The target is a bacterial ChrR-like cupin domain-containing protein.

Target sequence: MSSNVVPEQTQTHHMPEYRRPEDMEWEMGRFKNKTKFLFHTRAERPTEPNAGFLRYEPGAGFRLHKHDFAQVWYVIEGEFNMGGKMYGPGTVVFHPDPHIEEALSTETGGTLFFVQYQGPTTGGRPVYDGRMNIQGEPPAITEQDLEH

Starting minibinder sequence: GVRPATDEQRDRAKEAIEEWIREDPELTDYDFDVKKLVAYVDNGDIVYYAKVLHSNDDGKKFIEYIKAVLDSDGNVLSIFDLI

Structure prediction before any mutation:
């Protein structure tokens, strides 16, 4: 038993995978944000989610754009303006597939957890939506945004 | 179903992402390195997830995570930032 903890009949059942965020470094992003990207989808199981943490510095944000996947956010910390309304810790956001990603900004900075799933549109014909496909003025990218 | 992407399919998807980055007017002074995270074919569509390191001569750096989807002929259907 000591060398084989999983019976043969359960070989197709995957074991859980663990990530401790404190064992990872934040990776600098483009929009005054940082990422700990914990889990990526895999070729052998492409319907499994991406998941990770996004941290925004005070004054960070992004403009209106579109995505061809479904997503859930959980706000851990901070206050966020999303589409003109303010949301704080404990807020859960569901982004249907496909979705409009409303403009986001934060004076306080903050941290959110994200999970991204393939949805019906991703399983069908995705729509080309490039990150420059939105209406409105983009947040300026500053030297401070790029040096973190 | 889902199948492994061929070398040619992976190369085409990577090229599409590189072209996408080169066309961004805000990034003209950045070099970039596109690293494959995962690639596969789903019902004929090529799906490619990438981690991209951007850097310039002033030592500024940032990471993007990009998903690209191309049709079986290698035409871009969708490219966007994951975060």
């Amino acid at each position: 038993m000591s060398s084989n903890v999983v019976p043969e009949q359960t070989q197709t059942h995957h074991m859980p995978e663990y990530r401790r965020p404190e064992d990872m470094e934040w990776e600098m992003g483009r929009f005054k944000n940082k990422t700990k990207f914990l889990f990526h989808t895999r070729a052998e199981r492409p319907t499994e989610p991406n998941a990770g943490f996004l941290r925004y510095e005070p004054g960070a944000g992004f403009r209106l754009h579109k995505h061809d996947f479904a997503q859930v956010w959980y706000v851990i910390e901070g206050e966020f303006n999303m589409g003109g309304k303010m949301y704080g810790p404990g807020t859960v956001v569901f982004h249907p597939d496909p979705h409009i990603e409303e403009a986001l900004s934060t004076e306080t900075g903050g941290t959110l957890f994200f999970v991204q799933y393939q949805g019906p549109t991703t399983g069908g014909r995705p729509v080309y939506d490039g990150r420059m496909n939105i209406q409105g003025e983009p947040p300026a990218i500053t030297e401070q945004d790029l040096e973190h | 179903g889902v199948r492994p992407a061929t070398d040619e399919q992976r190369d085409r998807a990577k090229e599409a992402i590189e072209e996408w980055i080169r066309e961004d007017p805000e990034l003209t002074d950045y070099d970039f390195d596109v690293k494959k995270l995962v690639a596969y074919v789903d019902n004929g569509d090529i799906v490619y997830y990438a981690k991209v390191l951007h850097s310039n001569d002033d030592g500024k750096k940032f990471i993007e995570y990009i998903k690209a989807v191309l049709d079986s002929d290698g035409n871009v259907l969708s490219i966007f930032d994951l975060i």

All structures and effects described here come from computational prediction, and none has been measured.

What does glutamate do in place of the binder's Leu27?

The swap is predicted to impair binding. Leu27, in a loop, rests against the target's Arg30, whereas the glutamate finds no lasting partner. A complementary charge nearby is evidently no guaranteed substitute for nonpolar packing. The starting design remains the parent.

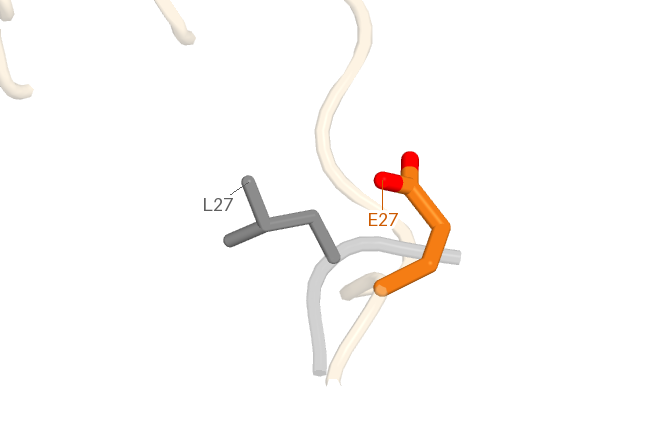
Glutamate in place of Leu27, with the old binder overlaid on the new pose and no target residue near enough to draw; close-ups show old side chains in gray, new ones in orange and target residues in blue. Here and below, any dashes link polar atoms that lie close in one sampled model; the text follows the consensus of the predictions, so the two can differ.

How does the binder fare with tryptophan in place of Glu64?

This variant is less likely to bind, by the model. Glu64, on the third strand, forms salt bridges with the target's Arg30 and Arg131, while tryptophan only leans on Arg30. The pose shifts, and the binder's Trp20, Asp24 and Asp81 lose their hold on Arg131. The acid probably helps organize this positive patch, so the parent keeps it.

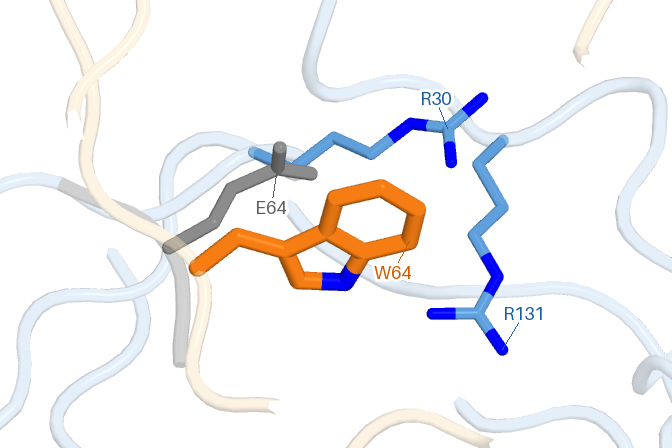
Tryptophan in place of Glu64, beside the target's Arg30 and Arg131.

What comes of isoleucine in place of Leu37 and glutamate in place of Phe80?

The pair is computed to be favorable and becomes the parent. Binder position 37, on the first strand, touches the target's His40 either way. On the fourth strand, Glu80 preserves the phenylalanine's packing against the target's His67, Asp68 and Phe69, and adds hydrogen bonds to His67 and the Asp68 backbone. These may outweigh the like charge of Asp68 and a lost contact between binder Leu82 and target Phe37, although neither swap is tested alone.

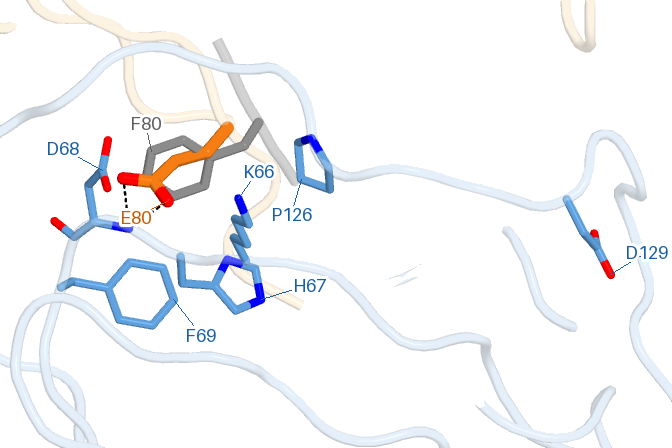
Glutamate in place of Phe80, with target residues including His67, Asp68 and Phe69.

What about histidine in place of Lys60, tyrosine in place of Leu82 and phenylalanine in place of Ile83?

Predicted binding weakens, and the parent stands. Binder position 60 has no stable contact in either form. In the terminal loop, Tyr82 extends to the target's Phe37 and Asn50, but Phe83 retains only Leu54, giving up the isoleucine's contacts with target Thr35 and Phe114. The rings may fit less well than branched aliphatic side chains.

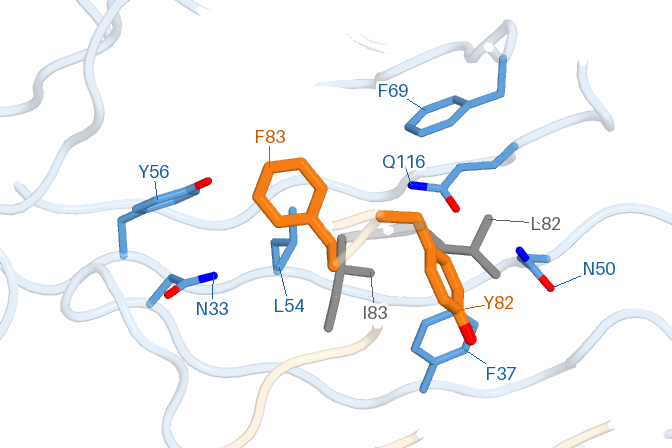
Tyrosine in place of Leu82 and phenylalanine in place of Ile83, near target residues including Phe37, Asn50 and Leu54.

Does valine in place of Ile63 make a difference?

Predicted binding is essentially unchanged. Both side chains on the binder's third strand meet the target's Glu27, and the backbone hydrogen bond to target Met28 persists. The extra carbon seems dispensable, though the parent retains isoleucine.

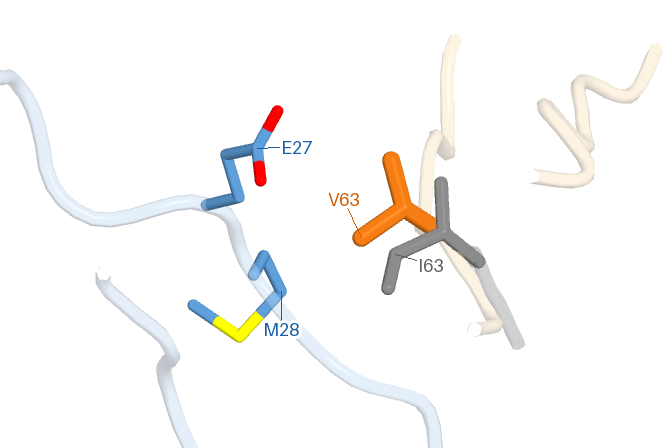
Valine in place of Ile63, next to the target's Glu27 and Met28.

What happens with arginine in place of Ile79?

The swap is predicted to improve binding and is carried forward. Ile79, on the binder's fourth strand, has no steady partner. Arginine lies against the target's Asp129 and forms a salt bridge with it, while its backbone hydrogen-bonds to target Tyr128, Asp129 and Gly130. Binder Ser78 also gains a hydrogen bond to the Tyr128 backbone, suggesting that the charge pair draws strand and target loop together.

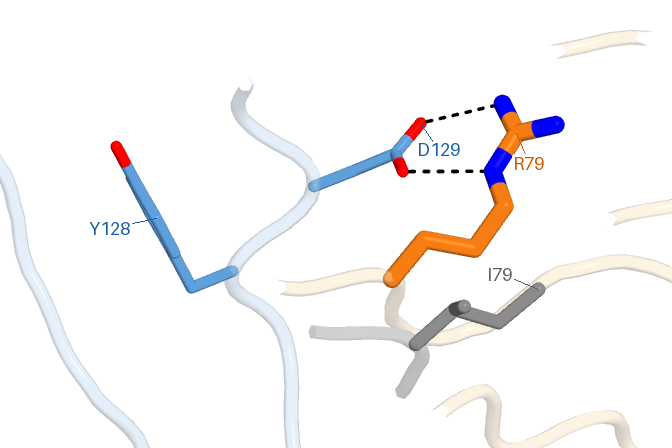
Arginine in place of Ile79, with the target's Tyr128 and Asp129.

What follows from methionine in place of Asp42, asparagine in place of Asp45 and glycine in place of Leu77?

The combination is computed to be about neutral and is not adopted. The binder's Met42 gains packing against target Pro120, but Asn45 gives up the aspartate's salt bridge to target Arg125, and Gly77 only grazes that arginine where leucine packed against it. Gains and losses may cancel.

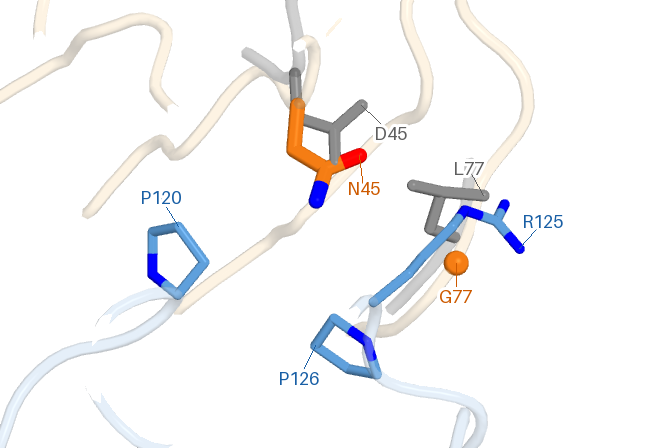
Asparagine in place of Asp45 and glycine in place of Leu77, near the target's Pro120, Arg125 and Pro126.

How about alanine in place of Val38?

By the model, the variant is about as likely to bind as the parent, which stays. Valine on the binder's first strand touches the target's Thr41, Arg42 and Ala43, while alanine reaches only Arg42. The lost contacts apparently contribute little.

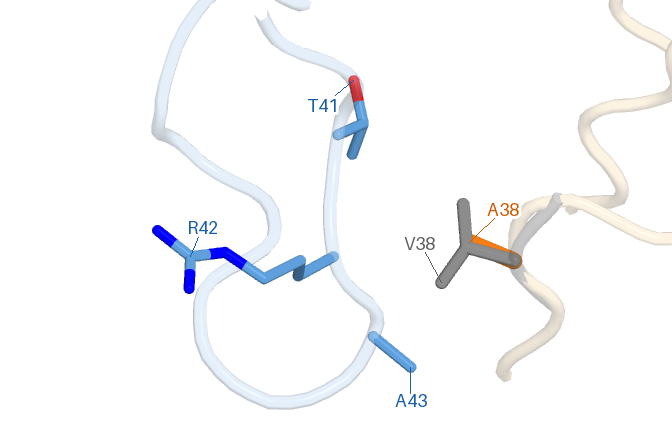
Alanine in place of Val38, facing the target's Thr41, Arg42 and Ala43.

What is the effect of tyrosine in place of Leu27 with methionine in place of Val69?

Together they are predicted to impair binding severely and are dropped. Met69, on the third strand, adds target Pro120 to the valine's contact with Pro126. Tyr27, however, merely brushes the target's Arg30 and Arg131. Binder Asp24 and Glu26 lose their salt bridges to Arg30, which pairs with binder Asp81 instead. The ring may disturb the acidic loop, but the swaps cannot be separated here.

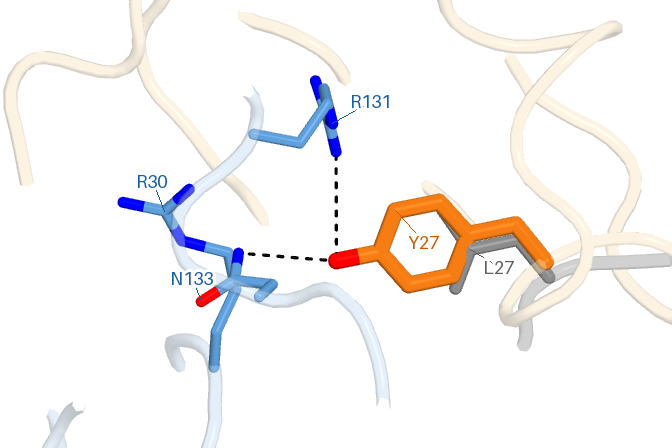
Tyrosine in place of Leu27, near the target's Arg30, Arg131 and Asn133.

What if the binder has asparagine in place of Asp45, alanine in place of Ser78 and lysine in place of Glu80?

The variant is much less likely to bind, by the model, so the parent is kept. Lys80 forms a salt bridge with the target's Asp68 but loses the glutamate's hydrogen bonds to His67 and Asp68. Asn45 lets go of target Arg125, and both Ala78 and the binder's Arg79 lack their former hydrogen bonds to target Tyr128. Turning a repulsion into an attraction does not seem to repay these combined losses.

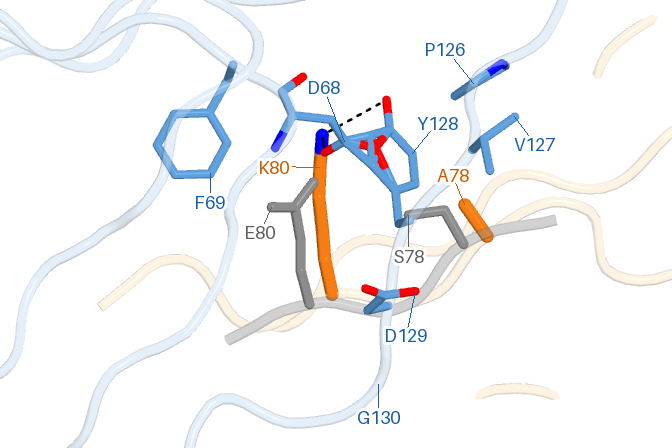
Alanine in place of Ser78 and lysine in place of Glu80, with target residues including Asp68, Phe69 and Tyr128.

How do asparagine in place of Asp24 and valine in place of Ile66 turn out?

They are computed to be strongly unfavorable and are left behind. The binder's Asp24 forms salt bridges from its loop to the target's Arg30 and Arg131, whereas the uncharged asparagine hardly reaches Arg30. Val66 loses only a faint contact with Arg131. Hydrogen bonds to target Tyr128 also disappear. The missing charge is the likelier cause, though it is not isolated.

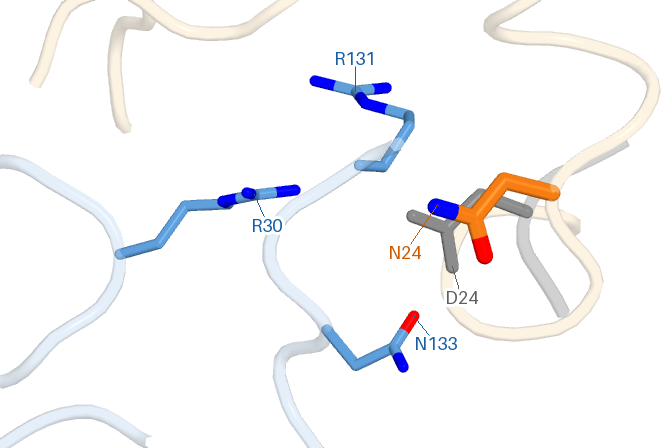
Asparagine in place of Asp24, by the target's Arg30, Arg131 and Asn133.

What does phenylalanine do in place of Trp20?

It has no appreciable effect on predicted binding, and the parent keeps tryptophan. From the binder's first helix, either ring covers the target's Gly130 and Arg131, so the smaller aromatic appears sufficient.

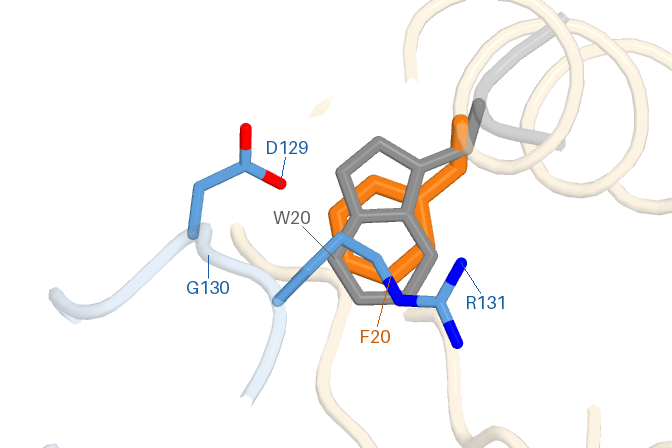
Phenylalanine in place of Trp20, near the target's Asp129, Gly130 and Arg131.

What results from alanine in place of Val38, serine in place of Tyr49 and glycine in place of Leu77?

This set is predicted to improve binding and becomes the parent. Ala38 again touches only target Arg42, and Gly77 skims the target's Pro126 to Tyr128. Ser49, on the second strand, loses the tyrosine's packing on target Thr41 and its hydrogen bond to Gln118. The contacts do not explain the gain. Ala38 was neutral alone and Gly77 belonged to a neutral variant, which hints at Ser49 or the combination without settling it.

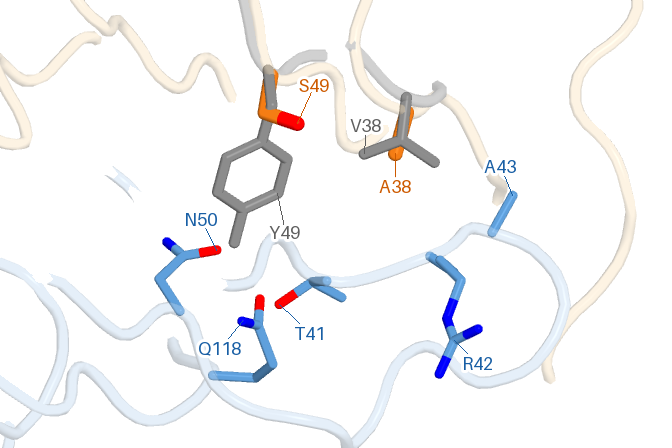
Alanine in place of Val38 and serine in place of Tyr49, with target residues including Thr41, Arg42 and Gln118.

What about glutamine in place of Val2, lysine in place of Glu26 and phenylalanine in place of Asp81?

Predicted binding falls sharply, and the parent is unchanged. The binder's Gln2 keeps the contact with target Pro46. Lys26 trades the target's Arg30 and Gln135 for Ile141, and Phe81 still touches target Met132 but cannot form the aspartate's salt bridge with Arg131. The pose shifts, plausibly because so much negative charge is withdrawn from around the arginines.

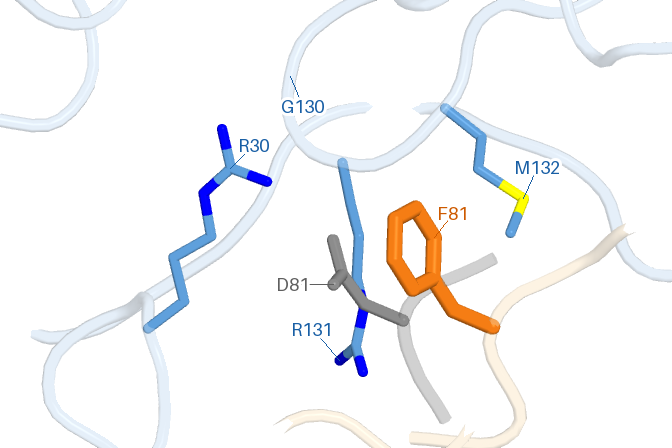
Phenylalanine in place of Asp81, among the target's Arg30, Gly130, Arg131 and Met132.

How does glutamine fare in place of Arg79?

The swap is computed to be unfavorable, so arginine stays. The binder's Gln79 makes only glancing contact with target Tyr128, losing the backbone hydrogen bond there and the salt bridge to Asp129. Since isoleucine also does worse than arginine, positive charge seems to matter here more than polarity alone.

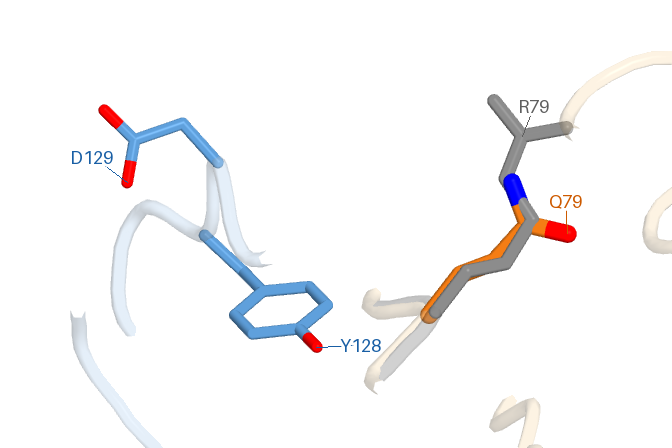
Glutamine in place of Arg79, beside the target's Tyr128 and Asp129.

What happens with tyrosine in place of Leu27, arginine in place of Glu64 and lysine in place of Asp71?

This variant is less likely to bind, by the model, and is set aside. Tyr27 does pack against the target's Arg30 this time, and binder position 71 stays peripheral. Arg64 puts a like charge next to Arg30 where glutamate paired with it and Arg131. Binder Asp24 and Glu26 also lose their salt bridges to Arg30, though Asp81 gains one. Repulsion probably contributes, but the earlier Tyr27 variant showed the same rearrangement.

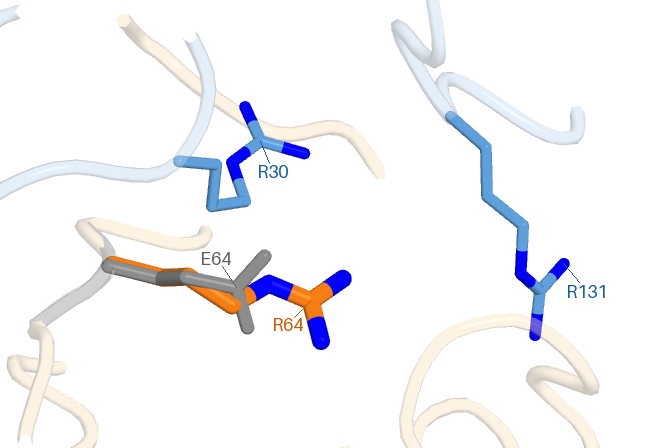
Arginine in place of Glu64, near the target's Arg30 and Arg131.

What comes of glutamate in place of Asp24, valine in place of Ile63 and threonine in place of Tyr65?

The model predicts a large loss of binding, and the parent holds. Glu24 pairs with the target's Arg30 but misses Arg131, and binder Glu64 loses its salt bridge to Arg30. Thr65, on the third strand, retains target Phe37 but lacks the tyrosine's packing on His40 and hydrogen bond to Glu27. Val63 keeps its contacts and was neutral earlier, so suspicion falls on the other swaps.

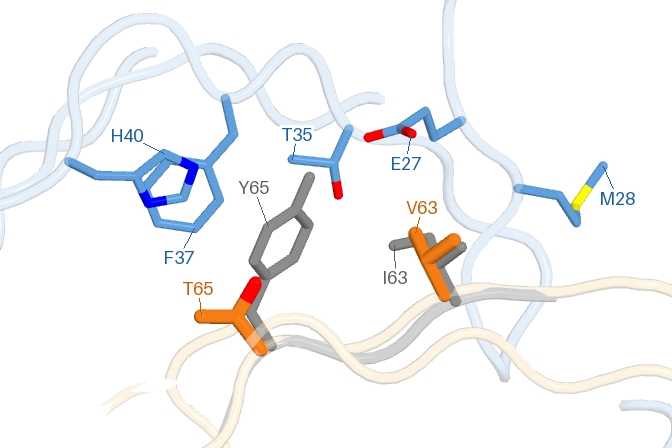
Valine in place of Ile63 and threonine in place of Tyr65, with target residues including Glu27, Phe37 and His40.

How does the binder do with methionine in place of Leu27, arginine in place of Ile66 and isoleucine in place of Leu82?

The variant is computed to be highly unfavorable and is not kept. No reliable pose emerges, so its contacts cannot be read. In the parent, Leu27 rests on the target's Arg30, Ile66 lies near Arg131, and Leu82 meets target Phe69 and Gln116. Another positive charge near Arg131 could be disruptive, but that is conjecture.

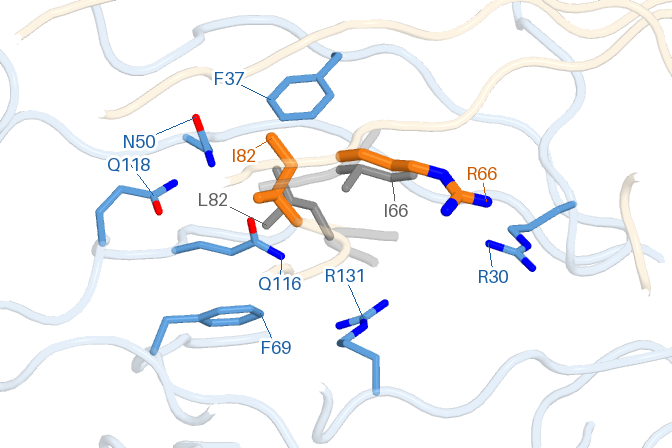
Arginine in place of Ile66 and isoleucine in place of Leu82, in an uncertain pose with target residues including Phe69, Gln116 and Arg131.

The best design overall carries Ile37, Ala38, Ser49, Gly77, Arg79 and Glu80. It is predicted to bind far better than the starting design, with a confidently modelled interface.

Final sequence: GVRPATDEQRDRAKEAIEEWIREDPELTDYDFDVKKIAAYVDNGDIVYSAKVLHSNDDGKKFIEYIKAVLDSDGNVGSREDLI

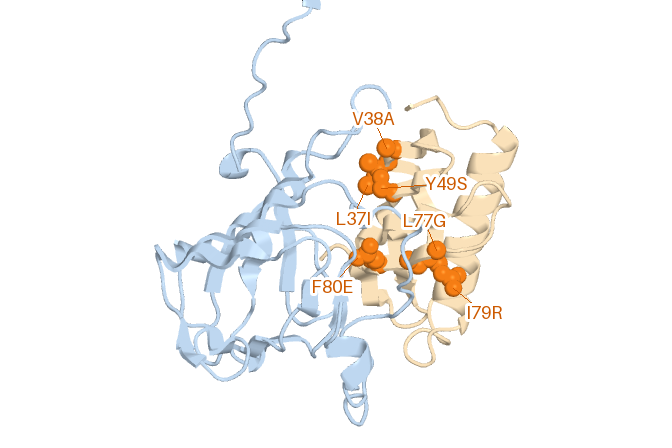
The final complex, with the target in pale blue, the binder in pale orange and side chains that differ from the start as orange spheres.

For this target, the predictions favor surrounding its Arg30 and Arg131 with the binder's acidic Asp24, Glu26, Glu64 and Asp81, backed by leucine at 27 and an aromatic ring at 20. On the binder's fourth strand, they favor arginine at 79 for the target's Asp129 and, less certainly, glutamate at 80 for its His67. Binder Tyr65, reaching the target's Glu27, Phe37 and His40, and the aliphatic Leu82 and Ile83 also appear worth keeping, although that evidence comes from combined swaps. Small side chains are accommodated together at binder positions 38, 49 and 77, and valine serves at 63. The predictions argue against neutralizing or reversing the acidic cluster, replacing Leu27, putting rings at both 82 and 83, or giving up the positive charge at 79.